Today's target is the LpdD-like chaperone-like domain-containing protein from Bacillota.
Target sequence: MREEIVFTCGEGRLGIQVQAILTGDGVAVFLTGGEKPHVGGVAMSVPRHPRTASGQRPQTWVTPRSGHRDSDVATLVAEQLCRETGCCAAVIAGIHIDRASRQEIDALVQNSLEAARLLADRIKQIVEIEHA
Starting binder, a 71-residue minibinder and our first parent: MEIGEMEAELEKLAASMEILRVEFRAVMELLREGKITDKEFDKLAGGKYKEFKKPHKEYKRVSRELERALQ

Here is the predicted structure of the unmutated complex.
């Protein structure tokens, strides 16, 4: 299985674009947003137990490159995807708005979390239909 | 249900599920080709997913019953 998933969550300068490649048991995700897409933070989450995916906190590795927020977003999204889908999740986040207000930062985080929820739902649908 | 009936039911369910898989893949292809929006995809694919759940659940039930009968 190899499926490409692309969509946007949020509007305008606060939009978060998702570009993901779903494989047999894993997903690679690039989250970009704001004025200057980049490779900011990277996280990878794996299930702690092979037979139980949901409900357990996954094991996560984080490699920051530019700032705390990209690494935090990558971590939150990777863990959510892993918890909800049982997939290994590798997430790159690169979200930048010059001189962002607190309200704009909160919106970007919320849009990133909503993007993770929507992506997890689509992954679950694809996996259930293809593997049934 | 007898073994022959379970086997026939599994064939019908598998055929229904395969039709829905093909339709779901077609919706994915339309999105990839840019012929539908993300919102249109969510509606169409979500609909196919909802239709798939019932025959899939029934397939699993009958499959388990058949395995027990064949032991």
């Amino acid at each position: 299985m190899r499926e490409e998933i692309v969509f946007t969550c949020g509007e305008g300068r606060l939009g978060i674009q998702v570009q993901a490649i779903l494989t047999g048991d894993g997903v690679a995700v690039f989250l970009t947003g704001g004025e200057k897409p980049h490779v900011g933070g990277v996280a990878m989450s794996v299930p702690r137990h092979p037979r139980t995916a949901s409900g357990q906190r996954p094991q996560t590795w984080v490699t920051p490159r530019s700032g705390h927020r990209d690494s935090d977003v990558a971590t939150l999204v990777a863990e959510q995807l892993c918890r909800e889908t049982g997939c290994c999740a590798a997430v790159i986040a690169g979200i930048h708005i010059d001189r962002a207000s607190r309200q704009e930062i909160d919106a970007l985080v919320q849009n990133s979390l909503e993007a993770a929820r929507l992506l997890a739902d689509r992954i679950k649908q694809i996996v259930e239909i293809e593997h049934a | 249900m007898e073994i022959g009936e379970m086997e026939a039911e599994l064939e019908k369910l598998a055929a229904s599920m395969e039709i829905l898989r093909v339709e779901f893949r077609a919706v994915m292809e339309l999105l990839r080709e840019g012929k539908i929006t993300d919102k249109e995809f969510d509606k169409l694919a979500g609909g196919k997913y909802k239709e798939f759940k019932k025959p899939h659940k029934e397939y699993k039930r009958v499959s388990r019953e058949l395995e027990r009968a064949l032991q």
Every structure and every verdict on binding here was computed, and nothing was measured at the bench.

## Mutant 1: M28R

The first mutant carried one swap, M to R at position 28, in the binder's helix 1. The predicted outcome was a complex with the target far more stable than the parent's, so this mutant became the new parent. The old M28 packed against the target's I126. R28 kept that contact and added salt bridges to the target's E3 and E130. A likely reason is charge: arginine is positive, and both partners are acidic.

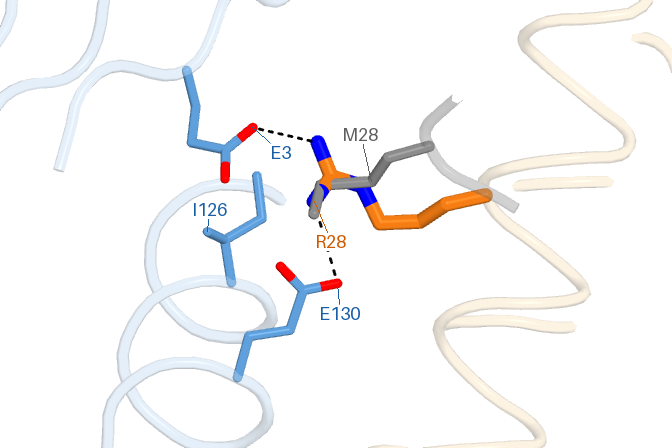
M to R at position 28, with the old side chain in gray, the new one in orange and the target's E3, I126 and E130 in blue. Throughout, dashed lines are the polar contacts of just the one model drawn; the text counts only contacts that most of the models share.

## Mutant 2: R28K and A45R

Next came R to K at position 28 in helix 1, together with A to R at position 45 in helix 2. Model output for the pair was badly impaired binding to the target, and the parent stayed. The parent's R28 bridged the target's E3 and E130, while A45 only grazed Q125. With both swaps in, the model could not place the binder reliably. Lysine is also positive, so loss of charge at position 28 cannot be the explanation, and the pair doesn't show which swap did the harm.

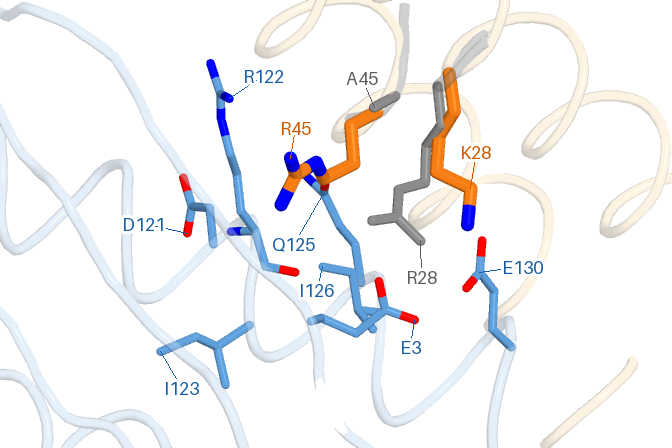
R to K at position 28 and A to R at position 45, laid onto the parent's pose, with the target's E3, D121, R122, I123, Q125, I126 and E130.

## Mutant 3: R21D, R28E and F52R

This one had three swaps: R to D at position 21 and R to E at position 28, both in helix 1, and F to R at position 52 in helix 2. The flag on the trio was a large predicted loss of affinity, and the parent was kept. In the parent, R21 hydrogen-bonded to the backbone of the target's I129, R28 bridged E3 and E130, and F52 packed on I129. No trustworthy pose survived. E28 would have set negative charge against two acidic residues, which may have contributed, but the three swaps can't be separated.

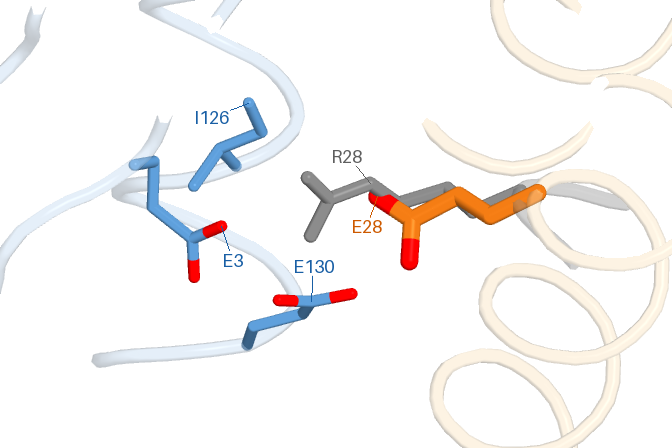
R to E at position 28, laid onto the parent's pose, with the target's E3, I126 and E130.

## Mutant 4: Y49E

Here a single swap, Y to E at position 49, sat in the middle of helix 2. What was modeled appeared to impair binding to the target severely, so the parent stood. Y49 had packed on the target's K124, Q125, E128 and I129, with a hydrogen bond to E128. E49 still touched I129 and hydrogen-bonded to Q125, but its negative charge lay close to that of E128. Lost aromatic packing plus like-charge repulsion is a reasonable inference, and this time only one swap was involved.

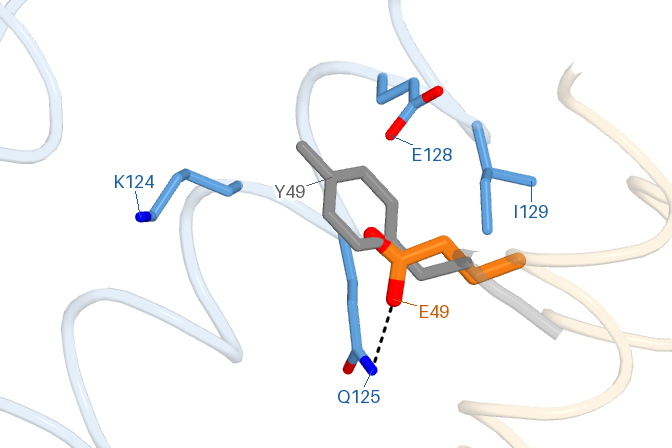
Y to E at position 49, with the target's K124, Q125, E128 and I129.

## Mutant 5: A26K

The swap was A to K at position 26 in helix 1. Its likely effect was that predicted binding got neither stronger nor weaker than the parent's, and it was not carried forward. Neither A26 nor K26 made a steady contact with the target. A side chain that doesn't reach the target has little direct say in binding, which would fit.

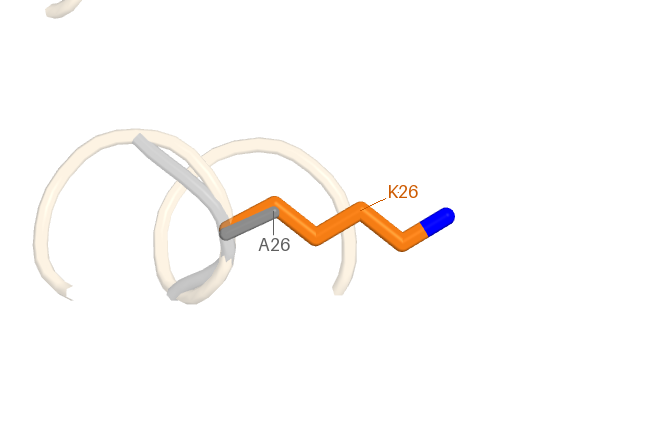
A to K at position 26, where no target residue is close enough to be drawn.

## Mutant 6: H56F

This was H to F at position 56, toward the far end of helix 2. The predicted outcome was a complex about as stable as the parent's, and the parent stayed. H56 had only brushed the target's E128 and A132, whereas F56 packed on both. The contacts alone don't explain why that extra packing brought no clear predicted gain.

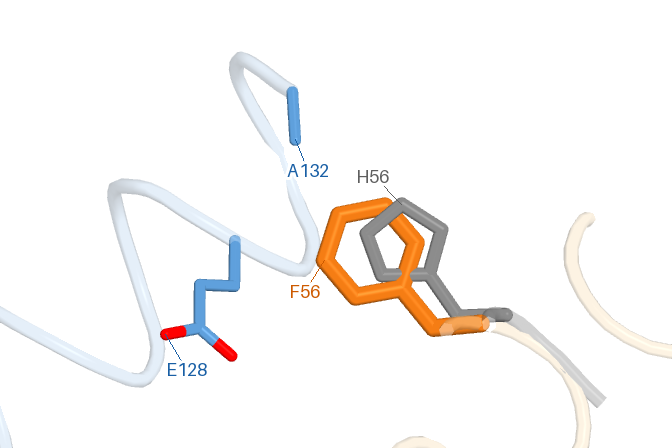
H to F at position 56, with the target's E128 and A132.

## Mutant 7: F24Y and D38A

Two swaps came together: F to Y at position 24 in helix 1, and D to A at position 38, near the start of helix 2. Model output was strongly impaired binding to the target, and the parent was retained. F24 had packed on the target's Q125, I126, I129 and E130; Y24 kept only I126 and I129. D38 had packed on F7 and bridged R122, and A38 held nothing steadily. Alanine has no charge to offer R122, a plausible part of the loss, though F24Y could share the blame.

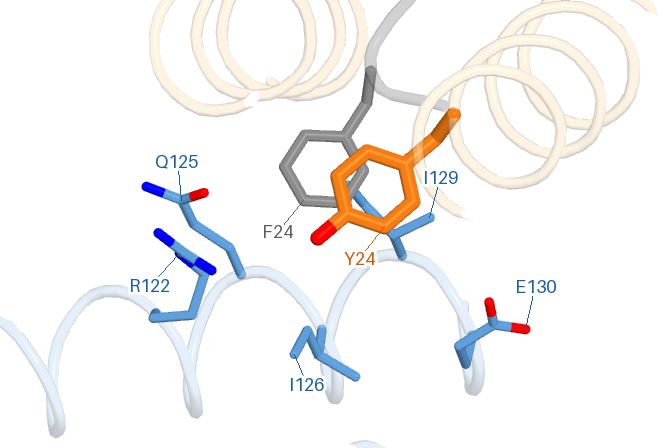
F to Y at position 24, with the target's R122, Q125, I126, I129 and E130.

## Mutant 8: S16A, R28Q and F41Y

This mutant combined S to A at position 16 and R to Q at position 28, both in helix 1, with F to Y at position 41 in helix 2. The flag was a possible no-op for predicted affinity, and the parent stayed. Position 16 made no steady contact either way, and Y41 packed on the target's R122 just as F41 had. Q28 lost both salt bridges and barely met E3 and I126. Meanwhile the binder's R25 picked up a salt bridge to E130, which may have offset part of that loss.

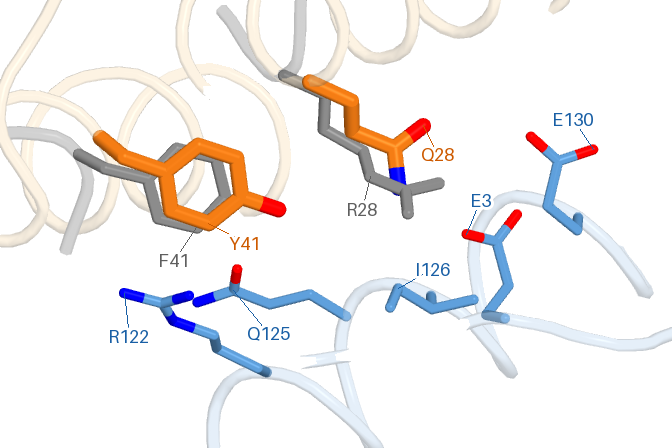
R to Q at position 28 and F to Y at position 41, with the target's E3, R122, Q125, I126 and E130.

## Mutant 9: R25A, F41W and D42Q

Next were R to A at position 25 in helix 1, and F to W at position 41 and D to Q at position 42, both in helix 2. What was modeled appeared to impair binding far below the parent's level, so nothing was carried forward. W41 still packed on the target's R122, and position 25 was only lightly in touch with E130 before and after. D42 had bridged R122, while Q42 merely skimmed L118. Losing that charge pair is the clearest change among the contacts, though not proof that D42Q acted alone.

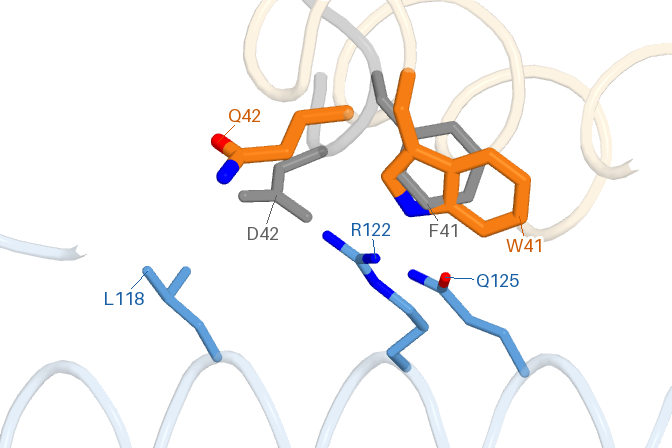
F to W at position 41 and D to Q at position 42, with the target's L118, R122 and Q125.

## Mutant 10: F41Y, E51V and H56F

All three swaps sat in helix 2: F to Y at position 41, E to V at position 51 and H to F at position 56. Their likely effect was that predicted binding got plainly stronger, and this mutant became the new parent. Y41 kept the packing on the target's R122, position 51 had no steady contact before or after, and F56 packed on E128 and A132. H56F had made no clear difference alone, so the gain can't be pinned on it, or on either of the others.

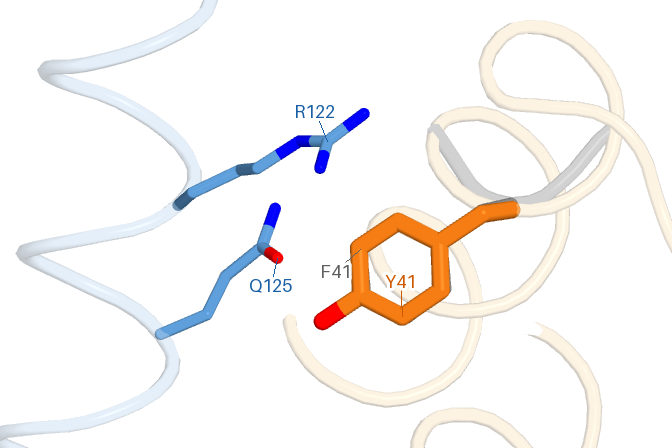
F to Y at position 41, with the target's R122 and Q125.

## Mutant 11: G46S, V51E and F56K

Again helix 2 took all three: G to S at position 46, V to E at position 51 and F to K at position 56. The predicted outcome was a complex essentially as stable as the parent's, and the parent stayed. S46 grazed the target's Q125 as G46 had, and position 51 remained out of contact. K56 kept the packing on E128 and A132 and added a salt bridge to E128, but the binder's Y49 lost its own hydrogen bond to E128. Those changes may have roughly cancelled.

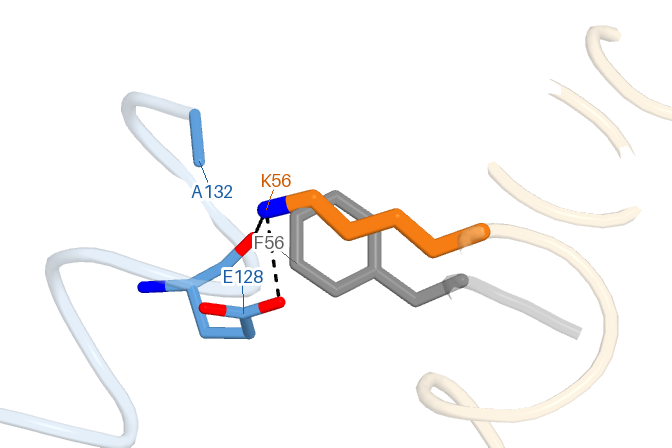
F to K at position 56, with the target's E128 and A132.

## Mutant 12: K35A

One swap here, K to A at position 35, in the loop between the helices. Model output was unaltered binding to the target, and the parent carried on. Neither side chain had a steady target contact, so removing the lysine's charge probably cost nothing directly.

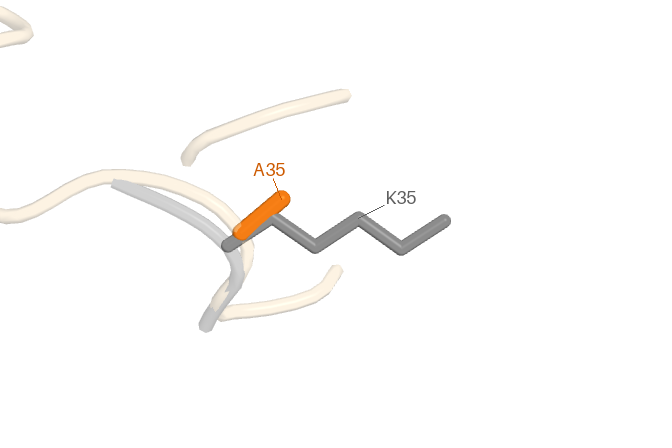
K to A at position 35, where no target residue is close enough to be drawn.

## Mutant 13: F24Y, Y41F and Y49R

This mutant joined F to Y at position 24 in helix 1 with Y to F at position 41 and Y to R at position 49 in helix 2. The flag was a large predicted affinity loss, and the parent stayed. The model found no dependable pose. F41 had served in earlier parents, so that swap is an unlikely sole culprit. Y49R removed an aromatic ring that packed on the target's K124, Q125, E128 and I129, a plausible cause, but F24Y was there too.

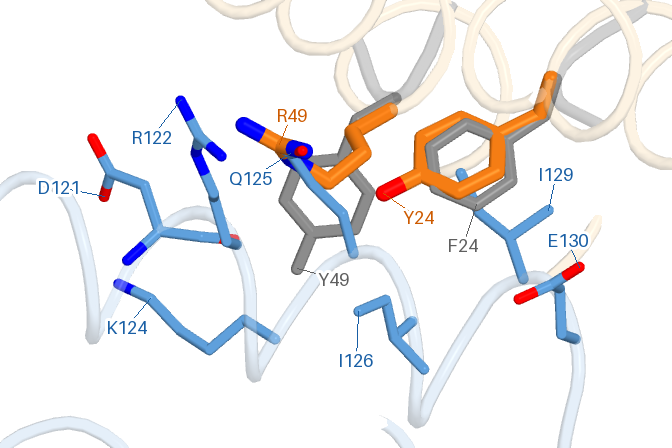
Y to R at position 49 and F to Y at position 24, laid onto the parent's pose, with the target's D121, R122, K124, Q125, I126, I129 and E130.

## Mutant 14: L31H and P55V

The pair was L to H at position 31, late in helix 1, and P to V at position 55 in helix 2. What was modeled appeared to enhance binding to the target plainly, and the mutant became the new parent. H31 only brushed the target's V6 and R122, and position 55 touched nothing steadily. Elsewhere, the binder's R21, R28 and D38 gained hydrogen bonds to the backbone of A132, E4 and T8, while R28 lost its bridge to E130 and D38 its bridge to R122. A slight shift in how the binder sat could account for this, but neither swap can be credited alone.

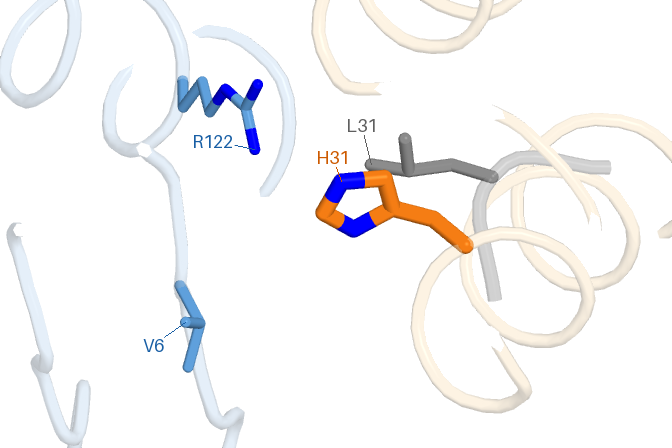
L to H at position 31, with the target's V6 and R122.

## Mutant 15: F52Q

A lone swap, F to Q at position 52 in helix 2. Its likely effect was that predicted binding got much weaker, and the parent stayed. F52 had packed on the target's I129 and A132, and with Q52 no reliable pose remained. Glutamine is polar and lacks the ring, so it probably suited that greasy contact poorly.

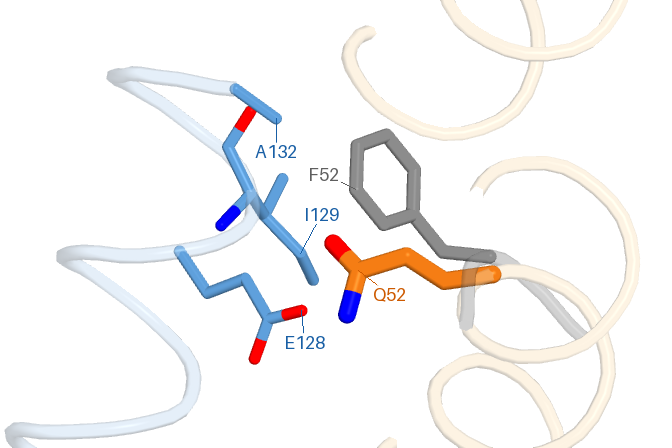
F to Q at position 52, laid onto the parent's pose, with the target's E128, I129 and A132.

## Mutant 16: R21V and D38Q

The swaps were R to V at position 21 in helix 1 and D to Q at position 38 in helix 2. The predicted outcome was a severely destabilized complex with the target, and the parent was kept. R21 had hydrogen-bonded to the backbone of the target's I129 and A132; D38 had packed on F7 and hydrogen-bonded to the backbone of T8. The pose was lost. Valine can't make R21's side-chain hydrogen bonds, a likely contributor, but D38Q can't be cleared.

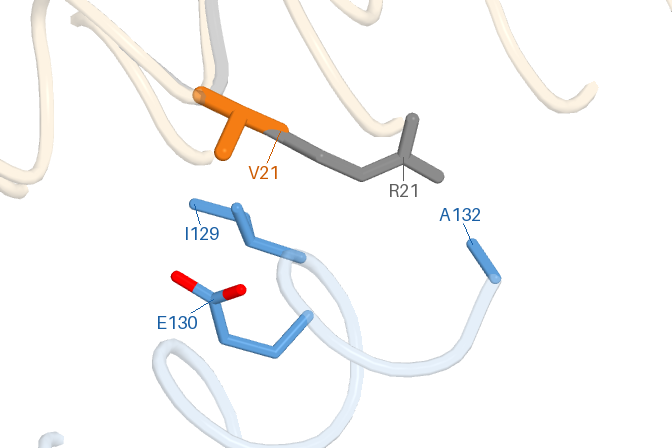
R to V at position 21, laid onto the parent's pose, with the target's I129, E130 and A132.

## The last parent standing

The best design overall was the mutant that brought in L31H and P55V, on top of M28R, F41Y, E51V and H56F. Its predicted binding was far better than the starting design's.
Final sequence: MEIGEMEAELEKLAASMEILRVEFRAVRELHREGKITDKEYDKLAGGKYKVFKKVFKEYKRVSRELERALQ

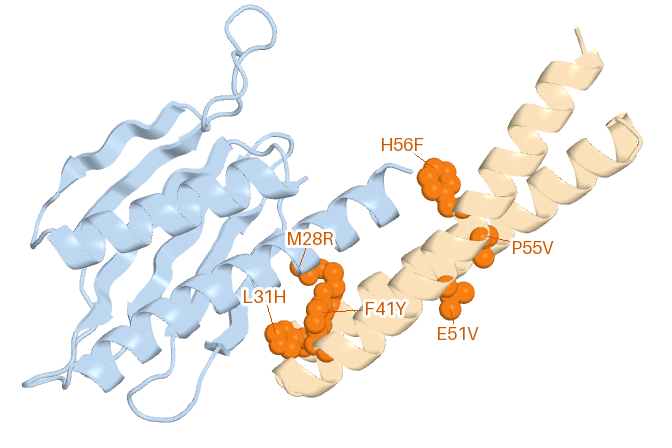
The whole final complex, with the target in pale blue, the binder in pale orange and the side chains that differ from the start as orange spheres.

## What this target wants

The predictions favor aromatic side chains on helix 2 at positions 49 and 52, against the target's I129 and its neighbors. Single swaps to E49 and Q52 both fared far worse. F24 on helix 1 looks similar, though F24Y only ever failed in company.

They also favor arginine at position 28, beside the acidic E3 and E130. It clearly beat methionine; glutamine was tolerated in one combination, while lysine and glutamate appeared only in failed ones. Keeping R21, and the acids D38 and D42 near F7, T8 and R122, is the cautious choice, since every mutant that changed them did far worse, always with other swaps present.

Position 41 packed on R122 as F, Y or W, and position 56 accepted H, F or K without a clear predicted penalty. Positions 26 and 35 made no steady contact and tolerated their swaps. What to avoid, on these predictions, is negative charge at position 49 near E128, and polar replacements for F52.